# Designing a minibinder against a helix-turn-helix domain protein

The target is a helix-turn-helix conjugative transposon-like domain-containing protein from Candidatus Izimaplasma.

Target sequence: MEYQRYNDFEIIALIKEGNNDAINLMFDKYSKLISKKIFKFNLYYVYEDMFQEGQMILFNSIKKFDDKYNKTFTRYFEQNLERKFMTYINKMKRRSDIFSENINYIYESNHNVFANSHYYDILLKEIKSILTKKELEVFVLREIKNYSVKFICNKLALEDKFVYNTIHRSKAKIKAHFQD

Starting binder: SDRRFRALLALVDHLMYIFVPEEDRPVMARIFDPMEDEIAELASGSSPSDSTETVRSIIRFFFRVEPRLEQARRR

Computed backbone of the complex, before any changes:
Amino acid sequence: MEYQRYNDFEIIALIKEGNNDAINLMFDKYSKLISKKIFKFNLYYVYEDMFQEGQMILFNSIKKFDDKYNKTFTRYFEQNLERKFMTYINKMKRRSDIFSENINYIYESNHNVFANSHYYDILLKEIKSILTKKELEVFVLREIKNYSVKFICNKLALEDKFVYNTIHRSKAKIKAHFQD
Amino acid sequence: SDRRFRALLALVDHLMYIFVPEEDRPVMARIFDPMEDEIAELASGSSPSDSTETVRSIIRFFFRVEPRLEQARRR
């Protein structure tokens, strides 16, 4: 069923009548808008949580929407979505200590999504072509797998000065390669 | 396509936290605003051969930001 054949009012009416395919049409139609707003509000580091919030807001917006309010459904949903994201940001600013802990959790969640994609393989292939074997070994442990410098030093029998210099040089080499 | 979009956002997230000092990340995010439609378009792409060029394009754009950050700070 192609959503382009139906306007939002028709799809919402089908949903209220219990049509499960119509529910999927609306979620498919607005998934890009949710993702676009996550990026615009700089919330990509909490992407999974915010996308789930966006889907919940979409479902509630479908239930509450009334065409008597002189708004398109898109505008109505977008306003609800933006208000929720701004509330979330303000809450996180007030909880800066908790926010620091949540950043670490969010890094691990996004790392799993990225690590399971073929984009990770492409990134690694590009980095392998730029770095020496030693540079790559240290860089992957530190910057990709997020092991501490102390752990890397112990594991590879290296001094911390060497590890820091290797990471710095590796970052400079990668940056220079892609700036050309 | 949603999975691809999330994976491309995660790529940008990883590059941001590896290469951009924390104080510069809000400025860097504003520079990526013009790319949000392009990232969504790239996520909608269907060809596996496009994935390599997609990743390279995003990485190249990301690393061209340093001169723009310098210019933004001067203004």

All structures and binding outcomes here are computer predictions, not measurements.

## The helix 3 contact patch

The first candidate, Phe63→Leu + Glu66→Asp, ranks lower than the starting design. On the binder's helix 3, Phe63 lies against the target's Ile174, Lys175 and Phe178 and hydrogen-bonds through backbone to Gln179. Leucine keeps only Lys175 and Phe178, while the shorter Asp66 loses the salt bridge to Lys175. Either shortened side chain could be responsible.

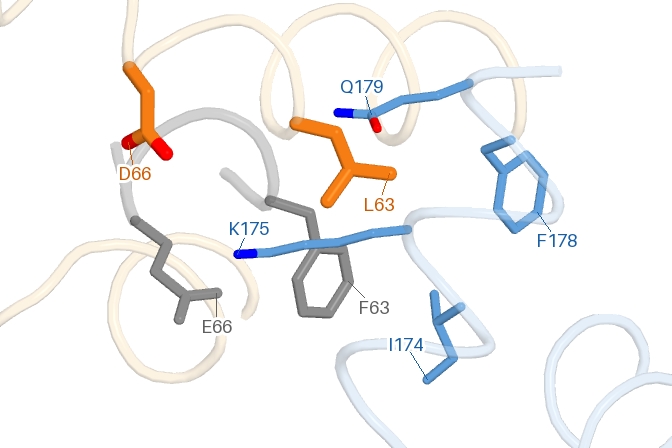
Phe63→Leu + Glu66→Asp near Ile174, Lys175, Phe178 and Gln179, with old side chains gray, new ones orange and target residues blue. These views use one predicted model apiece and draw its polar contacts as dashes; the description keeps to bonds found in a majority of the models.

With Phe19→Gly + Glu66→Leu, computed binding goes down sharply, and the model cannot place the binder reliably. Glycine removes the helix 1 ring that rests on the target's Lys171 and Ile174, and leucine cannot form a salt bridge with Lys175. The starting design remains the incumbent.

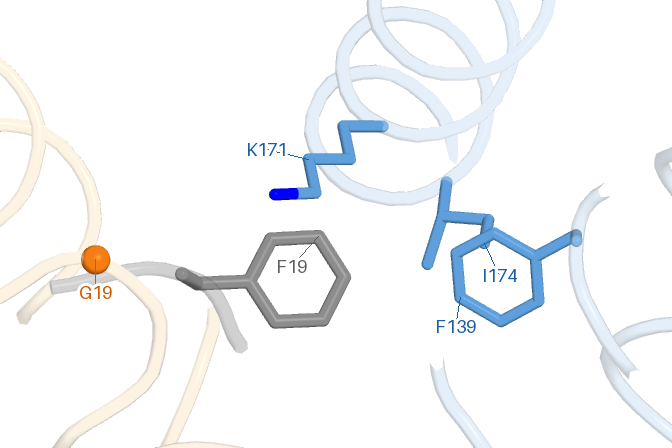
Phe19→Gly laid onto the earlier pose, near the target's Phe139, Lys171 and Ile174.

## Helix 1 and its neighbours

Leu11→Ile + Phe32→Leu ranks about level with the incumbent and is not kept. As the pose shifts, binder position 11 trades the target's Leu123 for Tyr119, and position 32, on helix 2, lets go of the target's Phe39. New contacts elsewhere, including binder Ser51 with target Tyr119, may offset the loss.

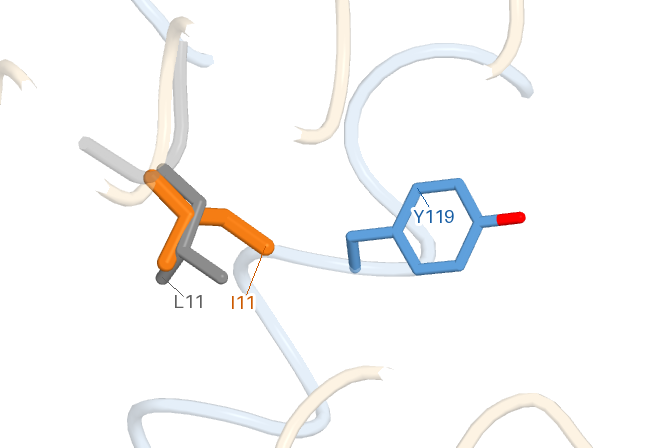
Leu11→Ile beside the target's Tyr119, with the old binder laid onto the new pose.

His14→Glu ranks higher and becomes the incumbent. The histidine sits against the target's His111 and Phe114, whereas the glutamate meets Tyr120 in a shifted pose that also brings binder Ser51 against Tyr119. No salt bridge appears for the new charge, so the benefit may lie in how the binder settles overall.

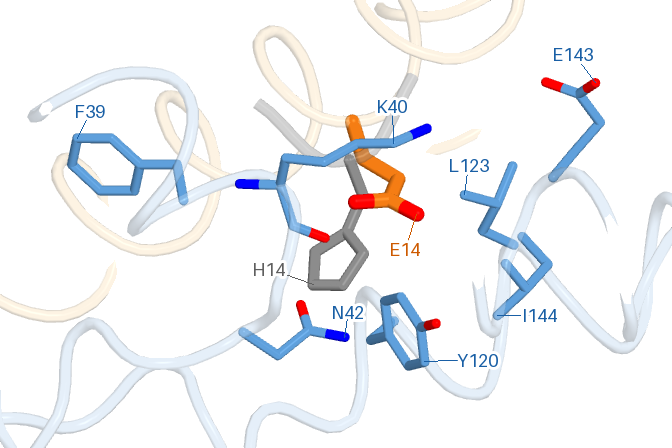
His14→Glu amid target residues including Lys40, Tyr120 and Glu143, with the old binder laid onto the new pose.

Arg3→Trp leaves computed binding essentially unchanged, so the incumbent stands. Near the start of helix 1, the arginine contacts the target's Val113, but the tryptophan only grazes Tyr119. Binder Arg4 loses its hydrogen bond to Tyr119 as Glu14 gains one to the target's His111. A large ring seems to add little where it finds so little surface to cover.

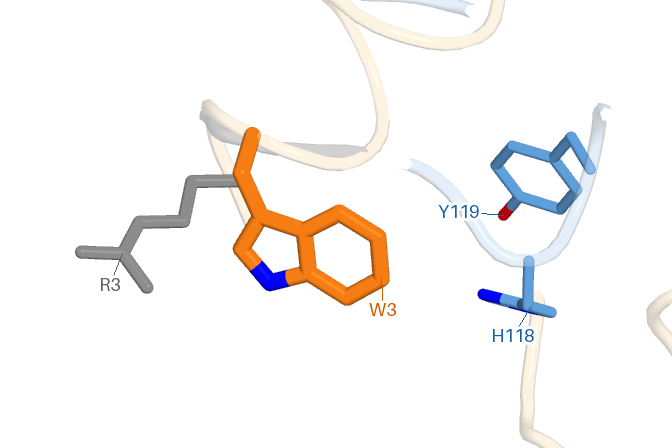
Arg3→Trp near the target's His118 and Tyr119, with the old binder laid onto the new pose.

Arg6→Met + Phe19→Leu ranks far lower. Binder position 6 is only marginally engaged either way, brushing the target's Val113. At position 19, however, leucine loses the target's Lys171 and scarcely reaches Ile174. The missing ring is the likelier cause, in line with the glycine candidate, though neither tests this position alone.

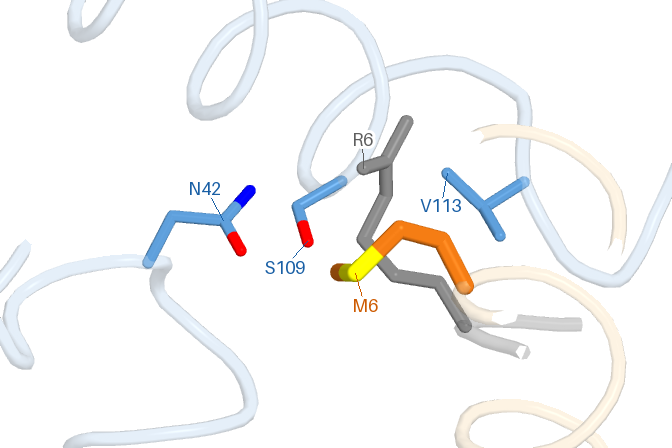
Arg6→Met near the target's Asn42, Ser109 and Val113, with the old binder laid onto the new pose.

Computed binding goes down for Ala10→Arg + Glu14→His. The binder's small Ala10 fits against the target's Phe114, while arginine finds no lasting partner. The restored His14 now touches the target's Ile144 and hydrogen-bonds to the Glu143 backbone, in place of the Tyr120 contact. Because this candidate also undoes a favorable change, arginine cannot be blamed alone.

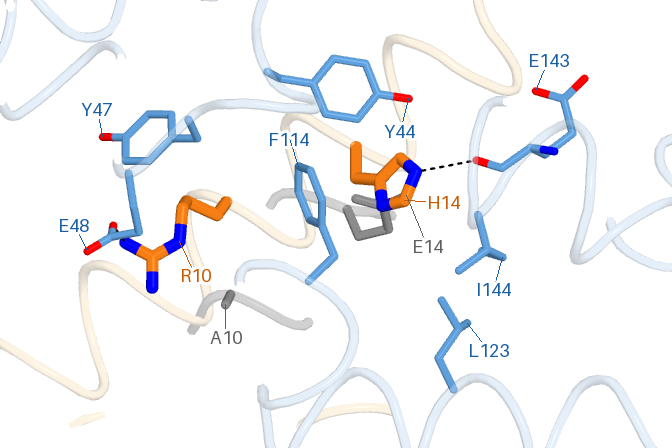
Ala10→Arg + Glu14→His amid target residues including Phe114, Glu143 and Ile144.

## The nonpolar face of helix 1

Ile18→His sends computed binding steeply down. The binder's isoleucine lies against the target's Phe139. Histidine keeps the backbone hydrogen bond to the target's Lys171 but abandons Phe139 for hydrogen bonds with Glu143, and the binder adopts a different pose. Those polar bonds apparently cannot replace the hydrophobic fit.

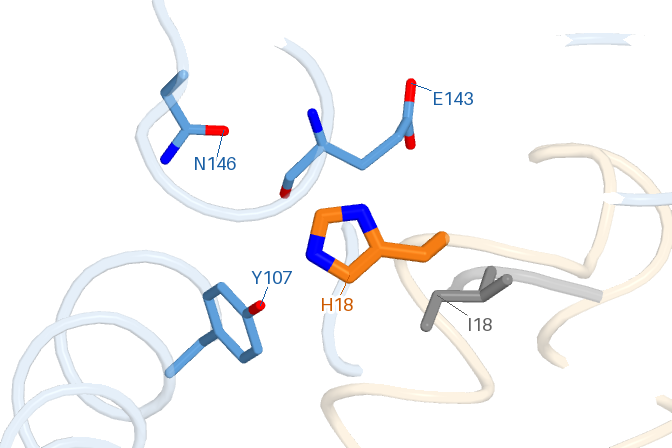
Ile18→His near the target's Tyr107, Glu143 and Asn146, with the old binder laid onto the new pose.

Leu11→Lys ranks far below the incumbent. The binder's Leu11 nestles against the target's Leu123, and with lysine no dependable arrangement of the complex emerges. A likely reason is the cost of taking a charged group out of water and into a nonpolar site.

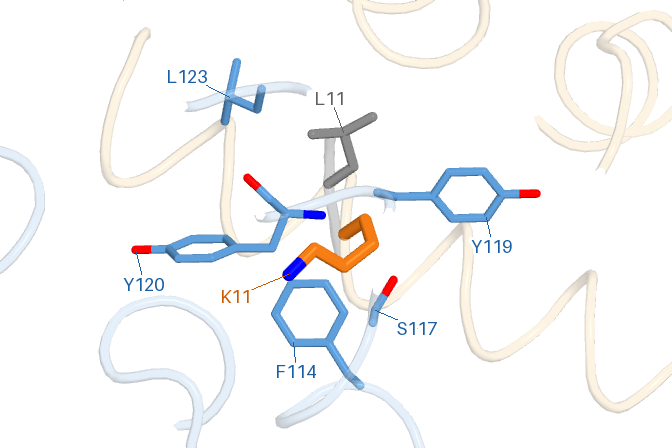
Leu11→Lys laid onto the earlier pose, near target residues including Phe114, Tyr119 and Leu123.

## Helix 1 around the target's Asn110

Asp13→Asn makes no appreciable difference to the ranking and is set aside. The binder's aspartate forms a salt bridge with the target's Lys36, whereas neutral asparagine rests on the target's Phe39. Meanwhile binder Glu14 hydrogen-bonds to His111 and Tyr17 meets Tyr107. The salt bridge appears replaceable.

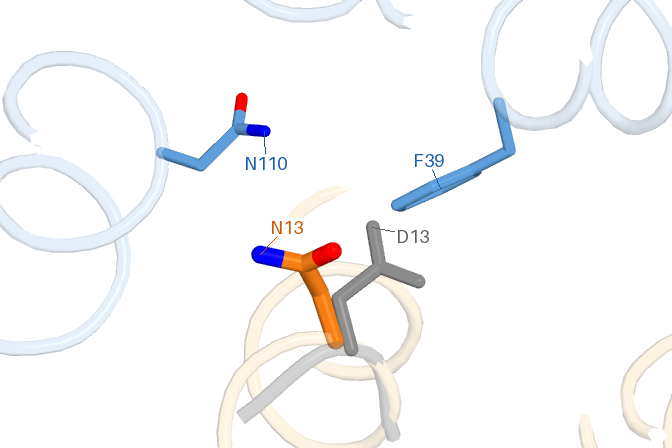
Asp13→Asn near the target's Phe39 and Asn110, with the old binder laid onto the new pose.

For Ala10→Gly + Ala72→Leu, computed binding goes up, and both changes carry forward. Glycine exchanges alanine's contact with the target's Phe114 for light touches on Asn110, His111 and Phe114. Position 72, on helix 3, has no steady partner before or after. In the shifted pose, binder Arg3 forms a salt bridge with the target's Glu108, Arg6 hydrogen-bonds to that residue's backbone, and Ala7 reaches Val113. Losing a methyl group may let helix 1 reseat, but neither change is tested alone.

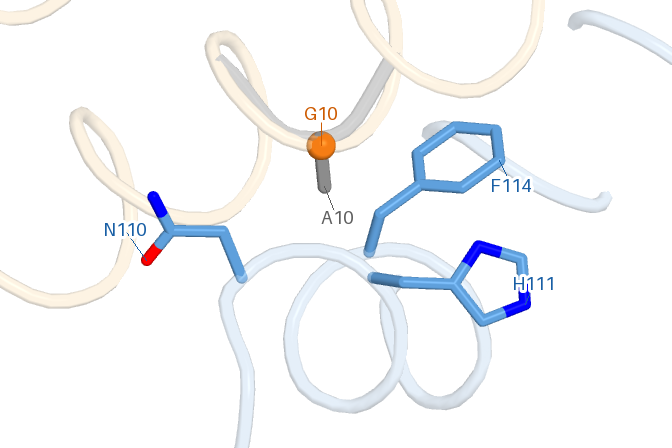
Ala10→Gly facing the target's Asn110, His111 and Phe114, with the old binder laid onto the new pose.

Leu9→Arg ranks much the same as the new incumbent and is not adopted. Arginine makes fuller contact with the target's Asn110, which leucine only skims, but the binder's Arg3 loses its salt bridge to Glu108. The two effects may cancel.

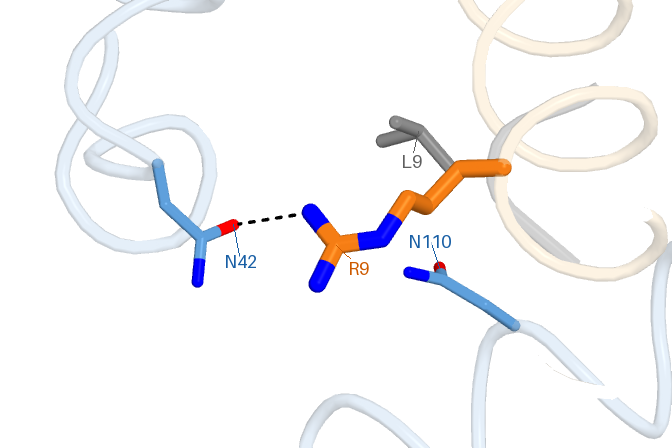
Leu9→Arg near the target's Asn42 and Asn110, with the old binder laid onto the new pose.

A large drop in computed binding follows Leu11→Ser. The binder's Leu11 now spans the target's Phe114 and Leu123, and with serine the placement of the binder becomes uncertain. Serine is small, polar and uncharged, so together with lysine it suggests that the site needs nonpolar bulk, beyond the mere absence of charge.

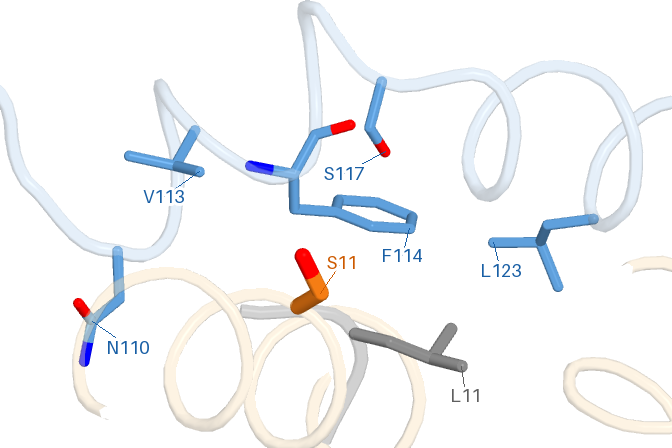
Leu11→Ser laid onto the earlier pose, near target residues including Phe114 and Leu123.

Asp13→Leu ranks higher and takes over as the incumbent. By now the aspartate only brushes the target's Asn110, while leucine settles against Ile106 and Tyr107. The pose adjusts, with binder Glu14 hydrogen-bonding to Tyr107, Tyr17 reaching Ile103, and Arg6 moving from the Glu108 backbone to that of Ser109. Binder Arg3 gives up Glu108 and Val113. Since asparagine made little difference in an earlier pose, the gain probably reflects added hydrophobic contact more than lost charge.

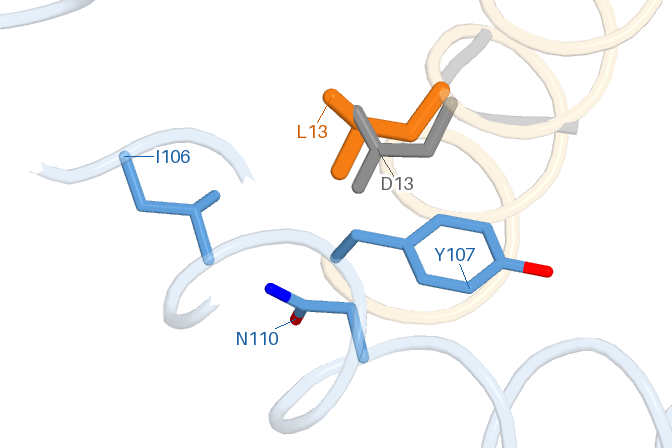
Asp13→Leu near the target's Ile106, Tyr107 and Asn110, with the old binder laid onto the new pose.

## Helix 1 beside the target's Tyr119

With Ala7→Gln + Leu11→Ile, the candidate ranks lower and is dropped. Glutamine keeps alanine's contacts with the target's Val113 and Tyr119 and adds Ser117. Isoleucine holds the target's Phe114 but loses Leu123, which binder Ile59 picks up. Binder Leu9 and Phe63 also let go of Asn110 and Gln179, respectively. Isoleucine was tolerated in an earlier pairing, so the cost could come from the bulkier glutamine, from isoleucine's fit in this pose, or from both.

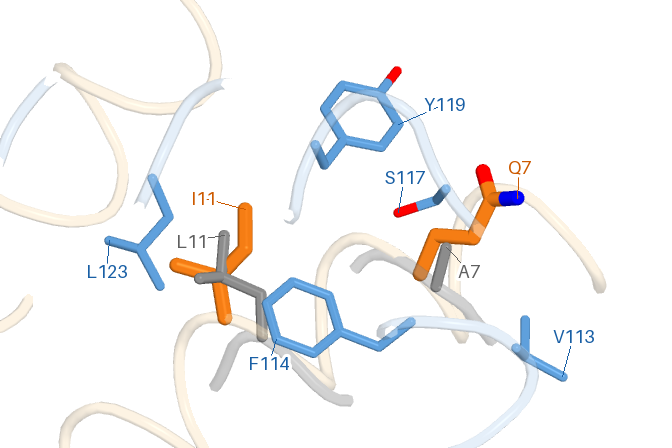
Ala7→Gln + Leu11→Ile near the target's Val113, Phe114, Ser117, Tyr119 and Leu123.

## The whole interface

The best design carries Ala10→Gly + Asp13→Leu + His14→Glu + Ala72→Leu. It ranks far higher than the start, and its interface is predicted with confidence.

Final binder: SDRRFRALLGLVLELMYIFVPEEDRPVMARIFDPMEDEIAELASGSSPSDSTETVRSIIRFFFRVEPRLEQLRRR

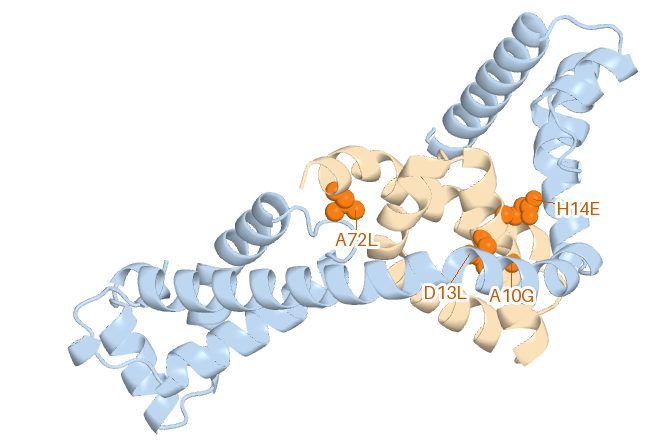
The final complex, with the target pale blue, the binder pale orange and side chains that differ from the start as orange spheres.

The predictions favor a hydrophobic core on binder helix 1. Single changes support leucine at position 11 against the target's Phe114 and Leu123, isoleucine at 18 against Phe139, and leucine at 13 against Ile106 and Tyr107. They also favor glutamate over histidine at 14, where it ends up hydrogen-bonded to Tyr107. Paired changes suggest keeping the Phe19 ring against the target's Lys171 and Ile174, and small residues at 7 and 10.

On binder helix 3, the predictions favor retaining Phe63 beside the target's Phe178 and Glu66, long enough to reach Lys175, although this evidence also comes from pairs. Binder Val55 against Tyr119 and Ile122, and the Arg56 salt bridge to Glu126, remain untested. In the final model, binder Leu72 meets the target's Tyr45 and helix 2 lies along Arg95 to Ser100, with their separate contributions unknown.

The changes to binder positions 3 and 9 matter little. The predictions argue most strongly against polar or charged residues at 11, histidine at 18 and, less directly, loss of the ring at 19.